# Fitting an antibody to a U2A'/phosphoprotein 32 family domain

The surface this antibody covers begins with a phenylalanine-rich stretch at the target's N-terminus and runs across a short helix to a charged loop. The target is a U2A'/phosphoprotein 32 family A C-terminal domain-containing protein from Cucujiformia, possibly just one domain of it.

Target sequence: MFFFCFSINKINSLADFQYCKRLEELYIRQNDIRDLNEVVYLQNLSNLKNLWLGENPCSNTEGYRRAVLKALPQLQKLDNIAVTQEELRDAQRNGR

Starting antibody Fv: VH: QVQLQESGPGLVAPSQSLSITCTVSGFSLSDSFVNWVRQPPGKGLEWLGMIMRGGIVAYNSALKSRLSISKDNSKSQVFLKMNSLHTDDTARYYCARDEDETMAYWGQGTTLTVSS VL: DIVLTQSPASLSASVGETVTITCRASGNIKDALAWYQQKQGKSPQLLVYYADELADGVPSRFSGSGSGTQYSLKINSLQPDDFGSYYCQHHYSYPLTFGGGTKLEIK

Here is the predicted structure of the unmutated complex.
Amino acid sequence: MFFFCFSINKINSLADFQYCKRLEELYIRQNDIRDLNEVVYLQNLSNLKNLWLGENPCSNTEGYRRAVLKALPQLQKLDNIAVTQEELRDAQRNGR
Amino acid sequence: QVQLQESGPGLVAPSQSLSITCTVSGFSLSDSFVNWVRQPPGKGLEWLGMIMRGGIVAYNSALKSRLSISKDNSKSQVFLKMNSLHTDDTARYYCARDEDETMAYWGQGTTLTVSS
Amino acid sequence: DIVLTQSPASLSASVGETVTITCRASGNIKDALAWYQQKQGKSPQLLVYYADELADGVPSRFSGSGSGTQYSLKINSLQPDDFGSYYCQHHYSYPLTFGGGTKLEIK
Repeated sequence: MFFFCFSINKINSLADFQYCKRLEELYIRQNDIRDLNEVVYLQNLSNLKNLWLGENPCSNTEGYRRAVLKALPQLQKLDNIAVTQEELRDAQRNGR
Repeated sequence: QVQLQESGPGLVAPSQSLSITCTVSGFSLSDSFVNWVRQPPGKGLEWLGMIMRGGIVAYNSALKSRLSISKDNSKSQVFLKMNSLHTDDTARYYCARDEDETMAYWGQGTTLTVSS
Repeated sequence: DIVLTQSPASLSASVGETVTITCRASGNIKDALAWYQQKQGKSPQLLVYYADELADGVPSRFSGSGSGTQYSLKINSLQPDDFGSYYCQHHYSYPLTFGGGTKLEIK
């Protein structure tokens, strides 16, 4: 499976997606993911290029975008905003 | 040996609800996705939805307002519920184990007739 | 939703002939196409997945091919047991969808 769209649902965990090794795009906007650490389930999805996780409780976390890009450096787009090399390098530095 | 078996009511009146149970053996529902597919008499296959290991569900877009898929891992059972039945819902209903979003193992199916 | 258009809708052929069935997707599905055989009164059986990979136990006279939006199932040296219906199904994204089917009948 290459593409999932589950936006506007009540999903509270990303754990099911860790087994979808071919996944390139995950749209899960407006769900119930509370813990930003849930993105760790997606770390081994080496083909994952596009994530929409906005409008989840975890997306209100201070430093949300930086934290997601630190965990998921393979992303090319987050919340419909293209990932720049500058912000990716900034997120990978141990400067929080 | 992987096996799936559907059981349902056989005959239901229009406007009522359907409940079909898929009982599985030879694998754990905590390790597999399960699909539901139906086939009207003399017609093709129609995917209804699926349930993932942890309980996330995807539905057929045209039917999702009437469908509910759930499971009980401890009973090795997957449930399909459909509300507001019409005669067009007359079909053979299958459950199938998912492998990489394809269906290698199918139940024998159960026939539902929706008739007054 | 990805729509699969399967052709022909029906086909008559003799034992020993080679037949080809086609499936066209409404968008690029990146080889995520499966083929199923269904004999009358039986459950579907998986033949091919990812366009060209044979499922376990499927005879090598079956072969799948294609890419992008165009896919085919070829049956070489048709056997009596091959008559029935054939369906394509994409596994690119949810919802999964099937083609309309091809009924293969003995001539």

All structures and outcomes here come from computational predictions of the interface, not from measurements. Numbering runs sequentially along each chain. Antibody residues are marked heavy-chain or light-chain, and residues without a chain label belong to the target.

## CDR-H2 and CDR-L3

Problem: Heavy-chain Gly54 hydrogen-bonds to target Asp16 through its backbone. Light-chain Tyr92 rests on Phe2, and their backbones share a hydrogen bond. Does heavy-chain Gly54→Pro/light-chain Tyr92→Phe help or hurt?

Solution: It hurts badly in the prediction, leaving no reliable pose. Proline restricts the backbone and lacks an amide hydrogen, so it may disrupt the bond to Asp16, but this candidate cannot separate the edits.

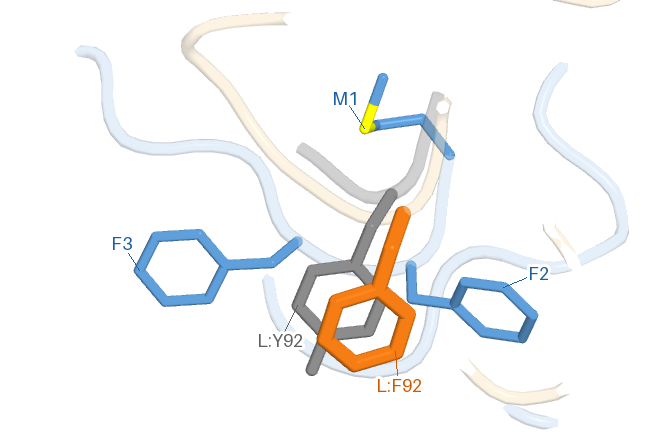
Light-chain Tyr92→Phe beside Met1, Phe2 and Phe3, with the old side chain gray, the new one orange and target residues blue. Throughout, dashed lines are the polar contacts of just the one model drawn; the discussion ignores those that don't recur across predictions.

Problem: Heavy-chain Arg53 lies against Tyr19, heavy-chain Gly55 grazes Asp16, and light-chain Tyr94 contacts Met1 and Phe4. State whether heavy-chain Arg53→Asp/Gly55→Arg/light-chain Tyr94→Phe is favourable or unfavourable for binding.

Solution: Strongly unfavourable, as modelled, with no dependable placement on the target. Added negative charge near Asp16, or bulk replacing glycine, could be responsible.

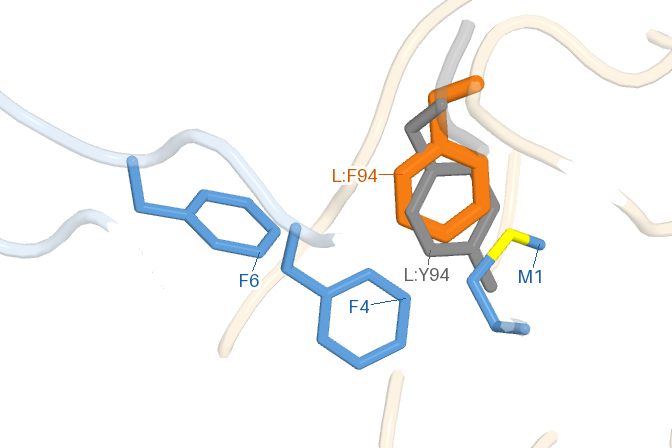
Light-chain Tyr94→Phe with target Met1, Phe4 and Phe6.

Problem: Light-chain Ser93 sits against Phe3. Tell me if light-chain Ser93→Arg compromises binding.

Solution: No, predicted binding is intact and about the same. Arginine also meets Phe3, apparently adding little. The starting design remains the best design so far.

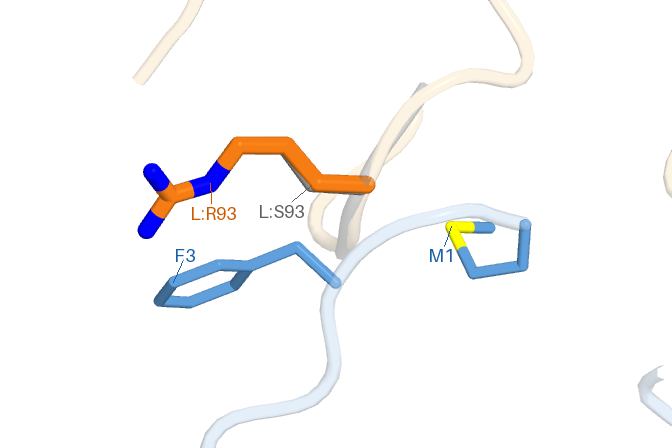
Light-chain Ser93→Arg with target Met1 and Phe3.

Problem: At that same Phe3 contact, is light-chain Ser93→Thr expected to increase affinity?

Solution: No; essentially no change is expected. Threonine keeps the contact and adds a hydrogen bond to the Phe3 backbone, which may merely replace a bond to water.

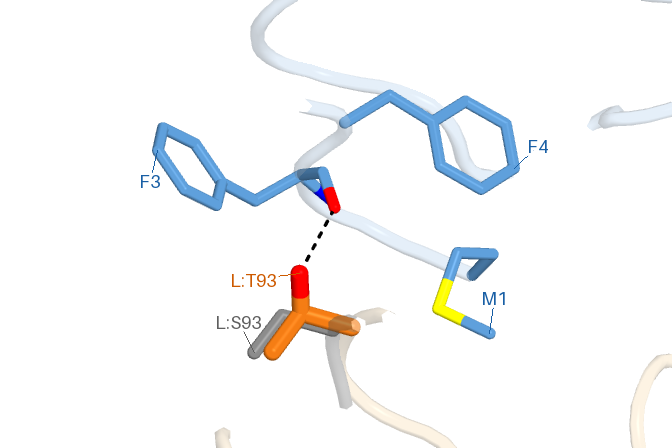
Light-chain Ser93→Thr with target Met1, Phe3 and Phe4.

Problem: Heavy-chain Ile56 nestles among Phe6, Ile11, Asp16 and Phe17, with a backbone hydrogen bond to Asp16. Light-chain Tyr50 contacts and hydrogen-bonds to Arg22, and light-chain Leu96 brushes Met1. How would heavy-chain Ile56→Trp/light-chain Tyr50→Met/Leu96→Ile fare?

Solution: Likely far worse than the best design so far, as no credible complex is predicted. Tryptophan may overfill the largely hydrophobic hollow, though the other edits could contribute.

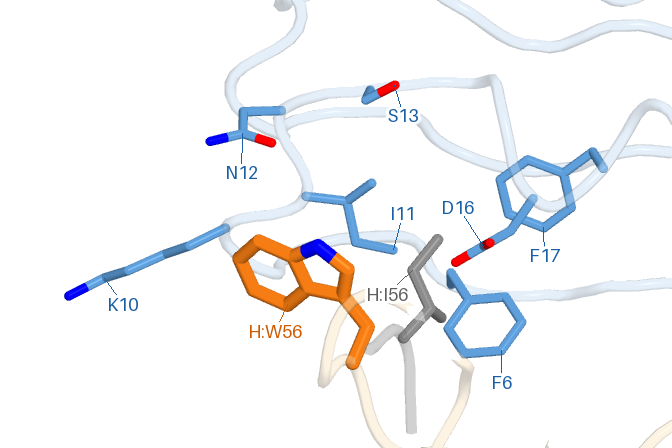
Heavy-chain Ile56→Trp among target residues including Phe6, Ile11, Asp16 and Phe17.

## Around target Phe2 and Phe3

Problem: Heavy-chain Ala58 touches Phe6. Light-chain Lys30 and Ala32 both touch Phe2, and the lysine forms a salt bridge with Glu24. Does heavy-chain Ala58→Leu/light-chain Lys30→Leu/Ala32→Leu help or hurt?

Solution: It is predicted to hurt greatly, and the pose becomes uncertain. Leucine cannot form the salt bridge, and enlarging the alanines may crowd the phenylalanines.

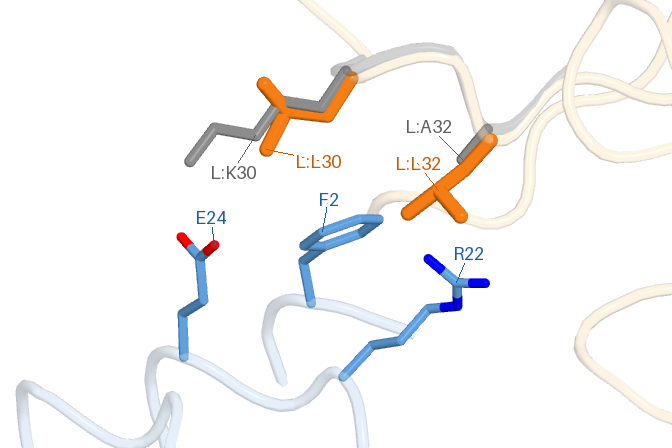
Light-chain Lys30→Leu/Ala32→Leu laid onto the earlier design's pose, with target Phe2, Arg22 and Glu24.

Problem: Consider that lysine alone, with its contacts to Phe2 and Glu24. State whether light-chain Lys30→Phe is favourable or unfavourable.

Solution: Very unfavourable in the model, which again finds no convincing pose. Both hydrophobic replacements remove the charge, suggesting that this position needs a positive partner for Glu24.

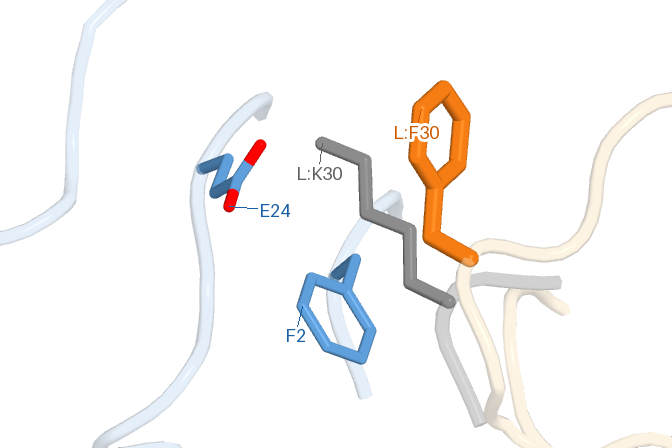
Light-chain Lys30→Phe with target Phe2 and Glu24.

Problem: Light-chain Tyr92 holds Phe2 by packing and a backbone bond, while light-chain Ser93 meets Phe3. Tell me if light-chain Tyr92→Arg/Ser93→Gly compromises binding.

Solution: No, computed binding is about level. Arginine keeps both Phe2 interactions, reaches Phe3 and pairs with Glu24, while glycine scarcely meets Phe3. Heavy-chain contacts around Phe4 and Phe6 also rearrange, so gains and losses may cancel.

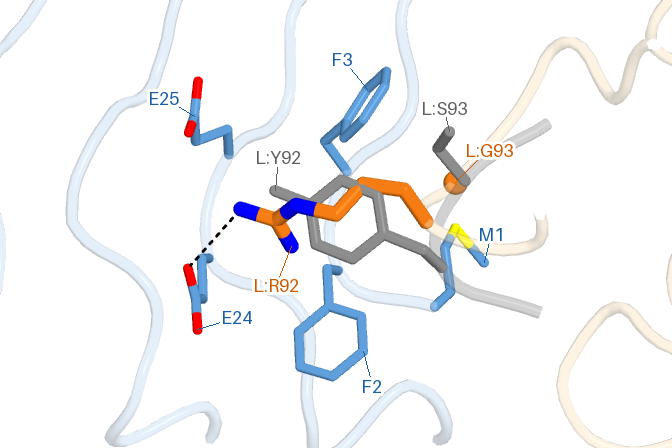
Light-chain Tyr92→Arg/Ser93→Gly with target Met1, Phe2, Phe3, Glu24 and Glu25.

Problem: Light-chain Ser93 is still in place against Phe3. Is light-chain Ser93→Trp expected to increase affinity?

Solution: No; a decrease is expected. Tryptophan makes no lasting target contact, and a new hydrogen bond from heavy-chain Arg53 to Tyr19 does not compensate. A broad, rigid ring probably fits poorly where small or flexible residues manage.

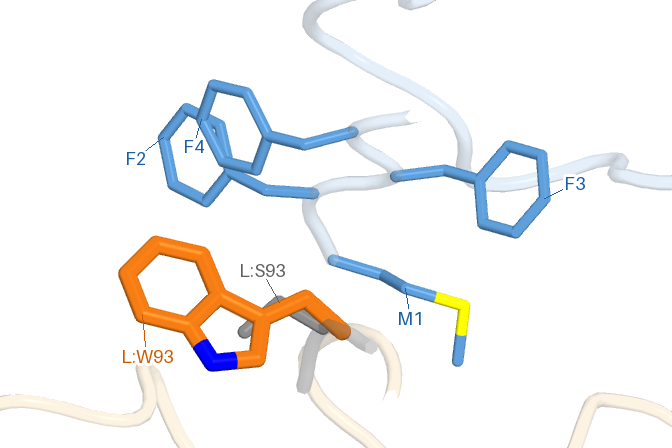
Light-chain Ser93→Trp with target Met1 through Phe4.

## Target Tyr19, Arg22 and the N-terminus

Problem: Heavy-chain Gly54 offers only its backbone bond to Asp16, and light-chain Ser93 contacts Phe3. Were the binder to carry heavy-chain Gly54→His/light-chain Ser93→Arg, how would it fare?

Solution: Likely better, and this candidate becomes the best design so far. Histidine keeps the backbone bond, lies against Ala15, Asp16 and Tyr19, and hydrogen-bonds to Tyr19. Heavy-chain Phe33 gains contact with Tyr19 and heavy-chain Arg53 bonds to Asp16, while light-chain Ala32 leaves Phe2. The new arginine, still on Phe3, was neutral alone, so histidine's fuller coverage of the helix probably supplies the gain.

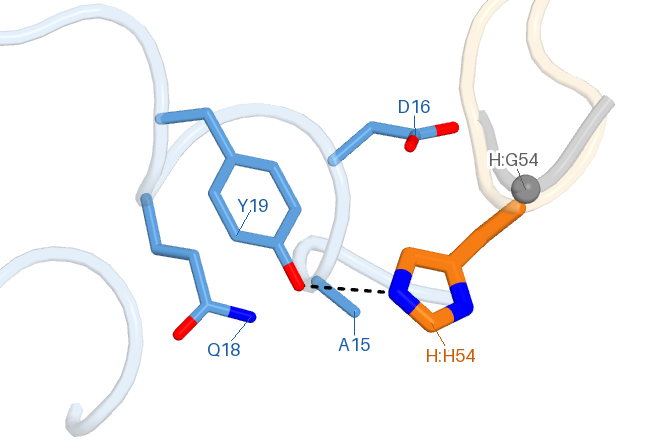
Heavy-chain Gly54→His with target Ala15, Asp16, Gln18 and Tyr19.

Problem: Light-chain Ile29 has no stable target contact, and light-chain Tyr92 retains its packing and backbone bond with Phe2. Does light-chain Ile29→Leu/Tyr92→Arg help or hurt?

Solution: Neither, by prediction. Leucine only skims Phe2, and arginine preserves the tyrosine's interactions. The backbone bond may matter more here than the ring.

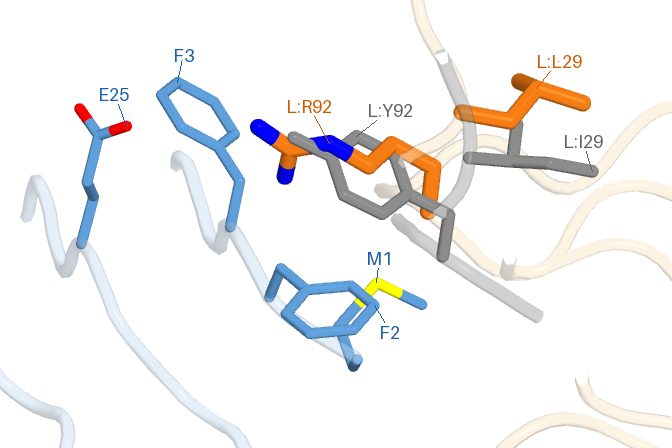
Light-chain Ile29→Leu/Tyr92→Arg with target Met1, Phe2, Phe3 and Glu25.

Problem: Light-chain Lys30 contacts Phe2 and pairs with Glu24, light-chain Tyr50 touches and hydrogen-bonds to Arg22, and light-chain His91 grazes Met1. State whether light-chain Lys30→Arg/Tyr50→His/His91→Asp is favourable or unfavourable.

Solution: Favourable, as computed, and all three edits carry forward. Arginine preserves the lysine's contacts, and histidine rests on Arg22 without the hydrogen bond. Aspartate makes a backbone-to-backbone bond with Met1 and a salt bridge with Arg22. Heavy-chain Glu101 also pairs with Arg22, while light-chain Tyr94 loses Met1. Better charge matching is plausible, but no single edit can claim the credit.

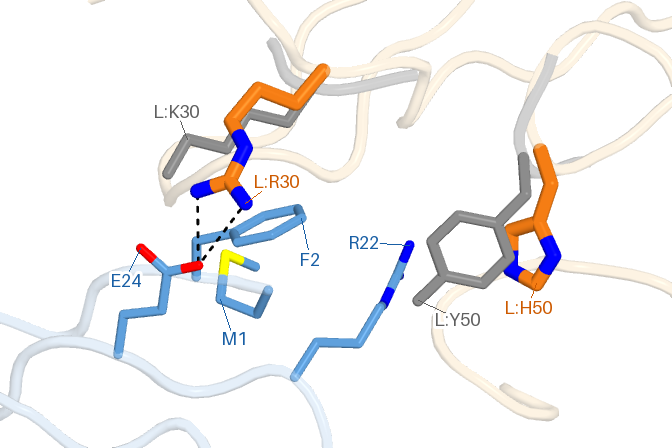
Light-chain Lys30→Arg/Tyr50→His with target Met1, Phe2, Arg22 and Glu24.

Problem: Light-chain Tyr92 packs and bonds with Phe2, and light-chain Leu96 now rests on Met1. Tell me if light-chain Tyr92→Phe/Leu96→Ile compromises binding.

Solution: No, modelled binding holds steady. Both replacements keep those contacts, and light-chain Tyr94 regains Met1. Each edit appeared in an earlier candidate that fared far worse, so their companions now look the likelier causes, although the background has changed.

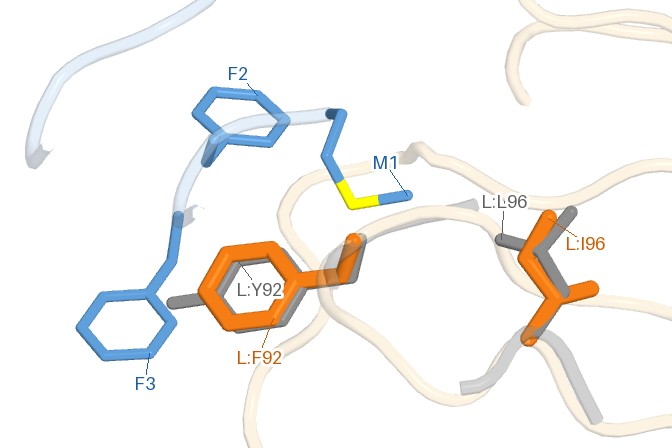
Light-chain Tyr92→Phe/Leu96→Ile with target Met1, Phe2 and Phe3.

Problem: Heavy-chain Phe33 lies on Tyr19 and Cys20, while light-chain Asp91 bonds to Met1 and pairs with Arg22. Is heavy-chain Phe33→Tyr/light-chain Asp91→Glu expected to increase affinity?

Solution: No; a decrease is expected. Tyrosine only brushes Asp16, Tyr19 and Cys20, and glutamate loses both the backbone bond and the salt bridge. Light-chain Tyr94 regains Met1, but heavy-chain His54 stops packing on Tyr19. Either slightly longer side chain might upset a close fit.

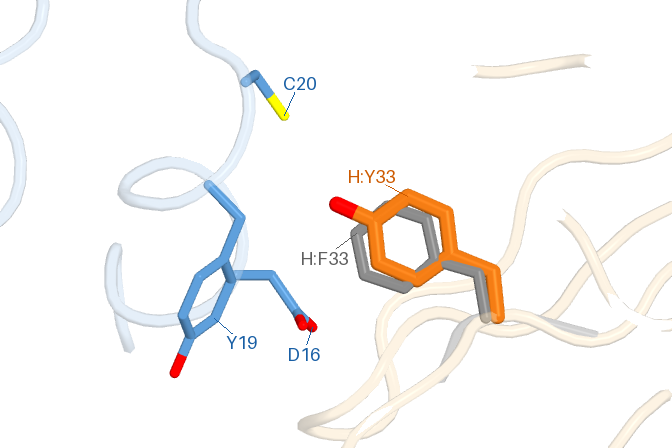
Heavy-chain Phe33→Tyr with target Asp16, Tyr19 and Cys20.

## The Phe4–Phe6 patch and the interface rim

Problem: Heavy-chain Asp31 makes no persistent target contact. How would a binder carrying heavy-chain Asp31→Gly fare?

Solution: Likely on par with the best design so far. Glycine also stays clear of the target, which probably explains the tie, although light-chain Tyr94 picks up Phe6.

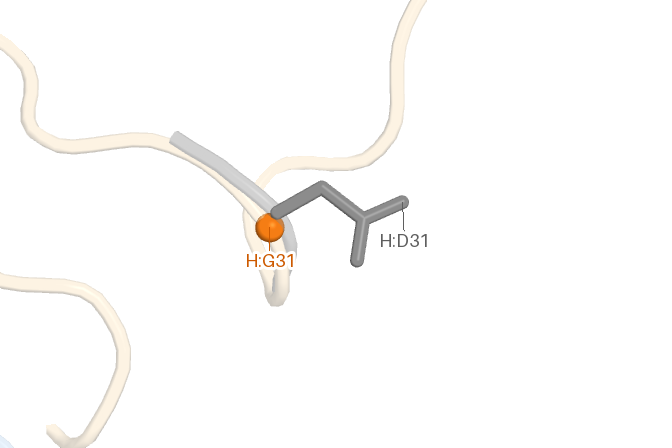
Heavy-chain Asp31→Gly, with no target residue close enough to draw.

Problem: Light-chain Tyr94 now contacts Phe4 and Cys5 and hydrogen-bonds to the Cys5 backbone. Does light-chain Tyr94→Leu help or hurt?

Solution: It helps predicted binding and is carried forward. Leucine gives up Cys5 and settles against Met1 and Phe4. A compact aliphatic side chain seems to suit this greasy patch well enough to outweigh the lost hydrogen bond.

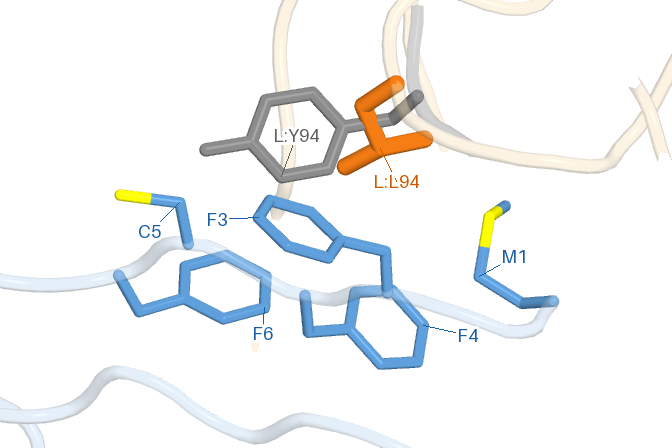
Light-chain Tyr94→Leu with target Met1, Phe3, Phe4, Cys5 and Phe6.

Problem: Heavy-chain Ala58 touches Phe6, while heavy-chain Asp100 has no regular target contact. State whether heavy-chain Ala58→Glu/Asp100→Gln is favourable or unfavourable.

Solution: Markedly unfavourable in the prediction. Glutamate still touches Phe6 and glutamine stays off the target, so the contacts do not explain the drop. Burying a charge against Phe6, or altering the shape of CDR-H3, might.

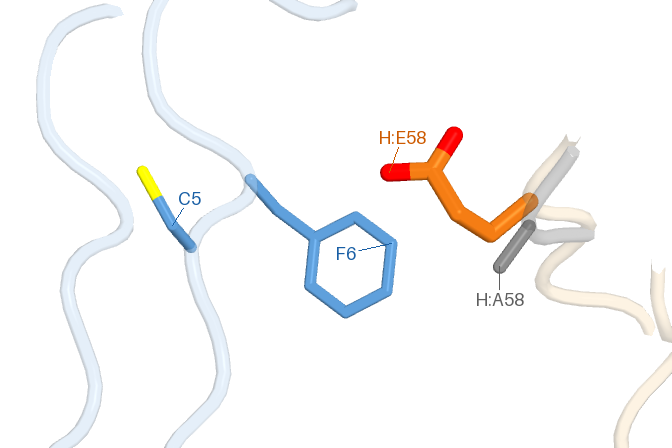
Heavy-chain Ala58→Glu with target Cys5 and Phe6.

Problem: Light-chain His50 rests on Arg22. Tell me if light-chain His50→Tyr compromises binding.

Solution: No, predicted binding is about the same, and histidine stays. Either ring lies against Arg22. This suggests that the earlier three-edit gain came from light-chain Arg30, Asp91 or both.

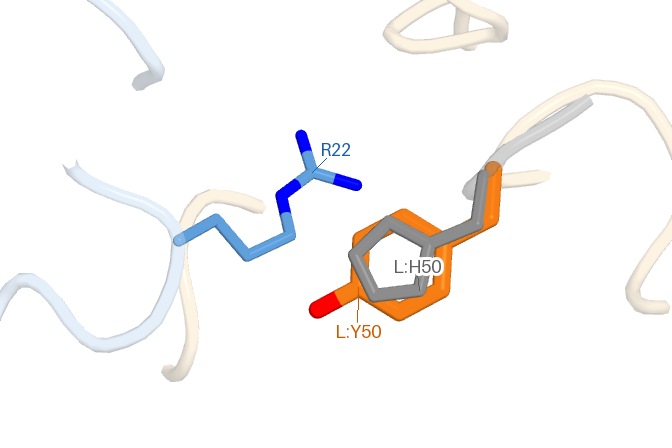
Light-chain His50→Tyr with target Arg22.

## What this target wants

The best design overall carries heavy-chain Gly54→His and light-chain Lys30→Arg/Tyr50→His/His91→Asp/Ser93→Arg/Tyr94→Leu. It is predicted to bind far better than the start, with a confidently modelled interface.

Final sequence: VH: QVQLQESGPGLVAPSQSLSITCTVSGFSLSDSFVNWVRQPPGKGLEWLGMIMRHGIVAYNSALKSRLSISKDNSKSQVFLKMNSLHTDDTARYYCARDEDETMAYWGQGTTLTVSS VL: DIVLTQSPASLSASVGETVTITCRASGNIRDALAWYQQKQGKSPQLLVYHADELADGVPSRFSGSGSGTQYSLKINSLQPDDFGSYYCQHDYRLPLTFGGGTKLEIK

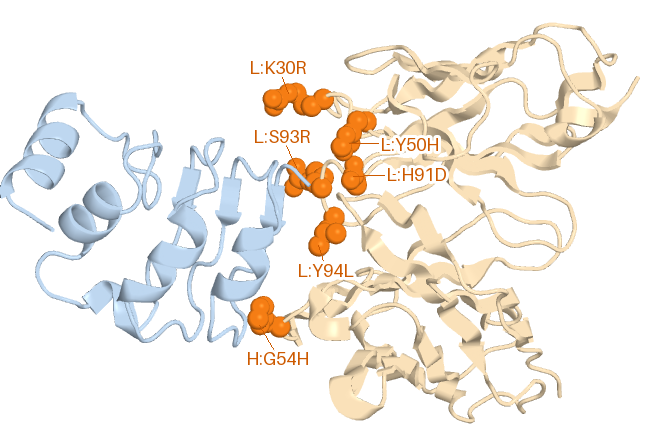
The whole final complex, with the target pale blue, the binder pale orange and side chains that differ from the start as orange spheres.

On the helix, the predictions favor CDR-H2 backbone bonds to Asp16, with heavy-chain His54 and Phe33 against Tyr19. They keep heavy-chain Ile56 among Phe6, Ile11 and Phe17, and a small heavy-chain Ala58 beside Phe6.

At the N-terminus, they favor light-chain Leu94 on Met1 and Phe4, and backbone bonds from light-chain Asp91 and Tyr92 to Met1 and Phe2. The charged loop appears to want a positive residue at light-chain position 30 for Glu24, with a ring and acidic neighbours near Arg22, although the salt bridges to Arg22 do not persist in the final model. Light-chain positions 92 and 93 tolerate considerable variety.

The clearest things to avoid are phenylalanine at light-chain position 30 and tryptophan at light-chain position 93. Proline at heavy-chain position 54, larger residues at heavy-chain positions 33, 55, 56 and 58, and glutamate at light-chain position 91 are also suspect, though they appear only alongside other edits.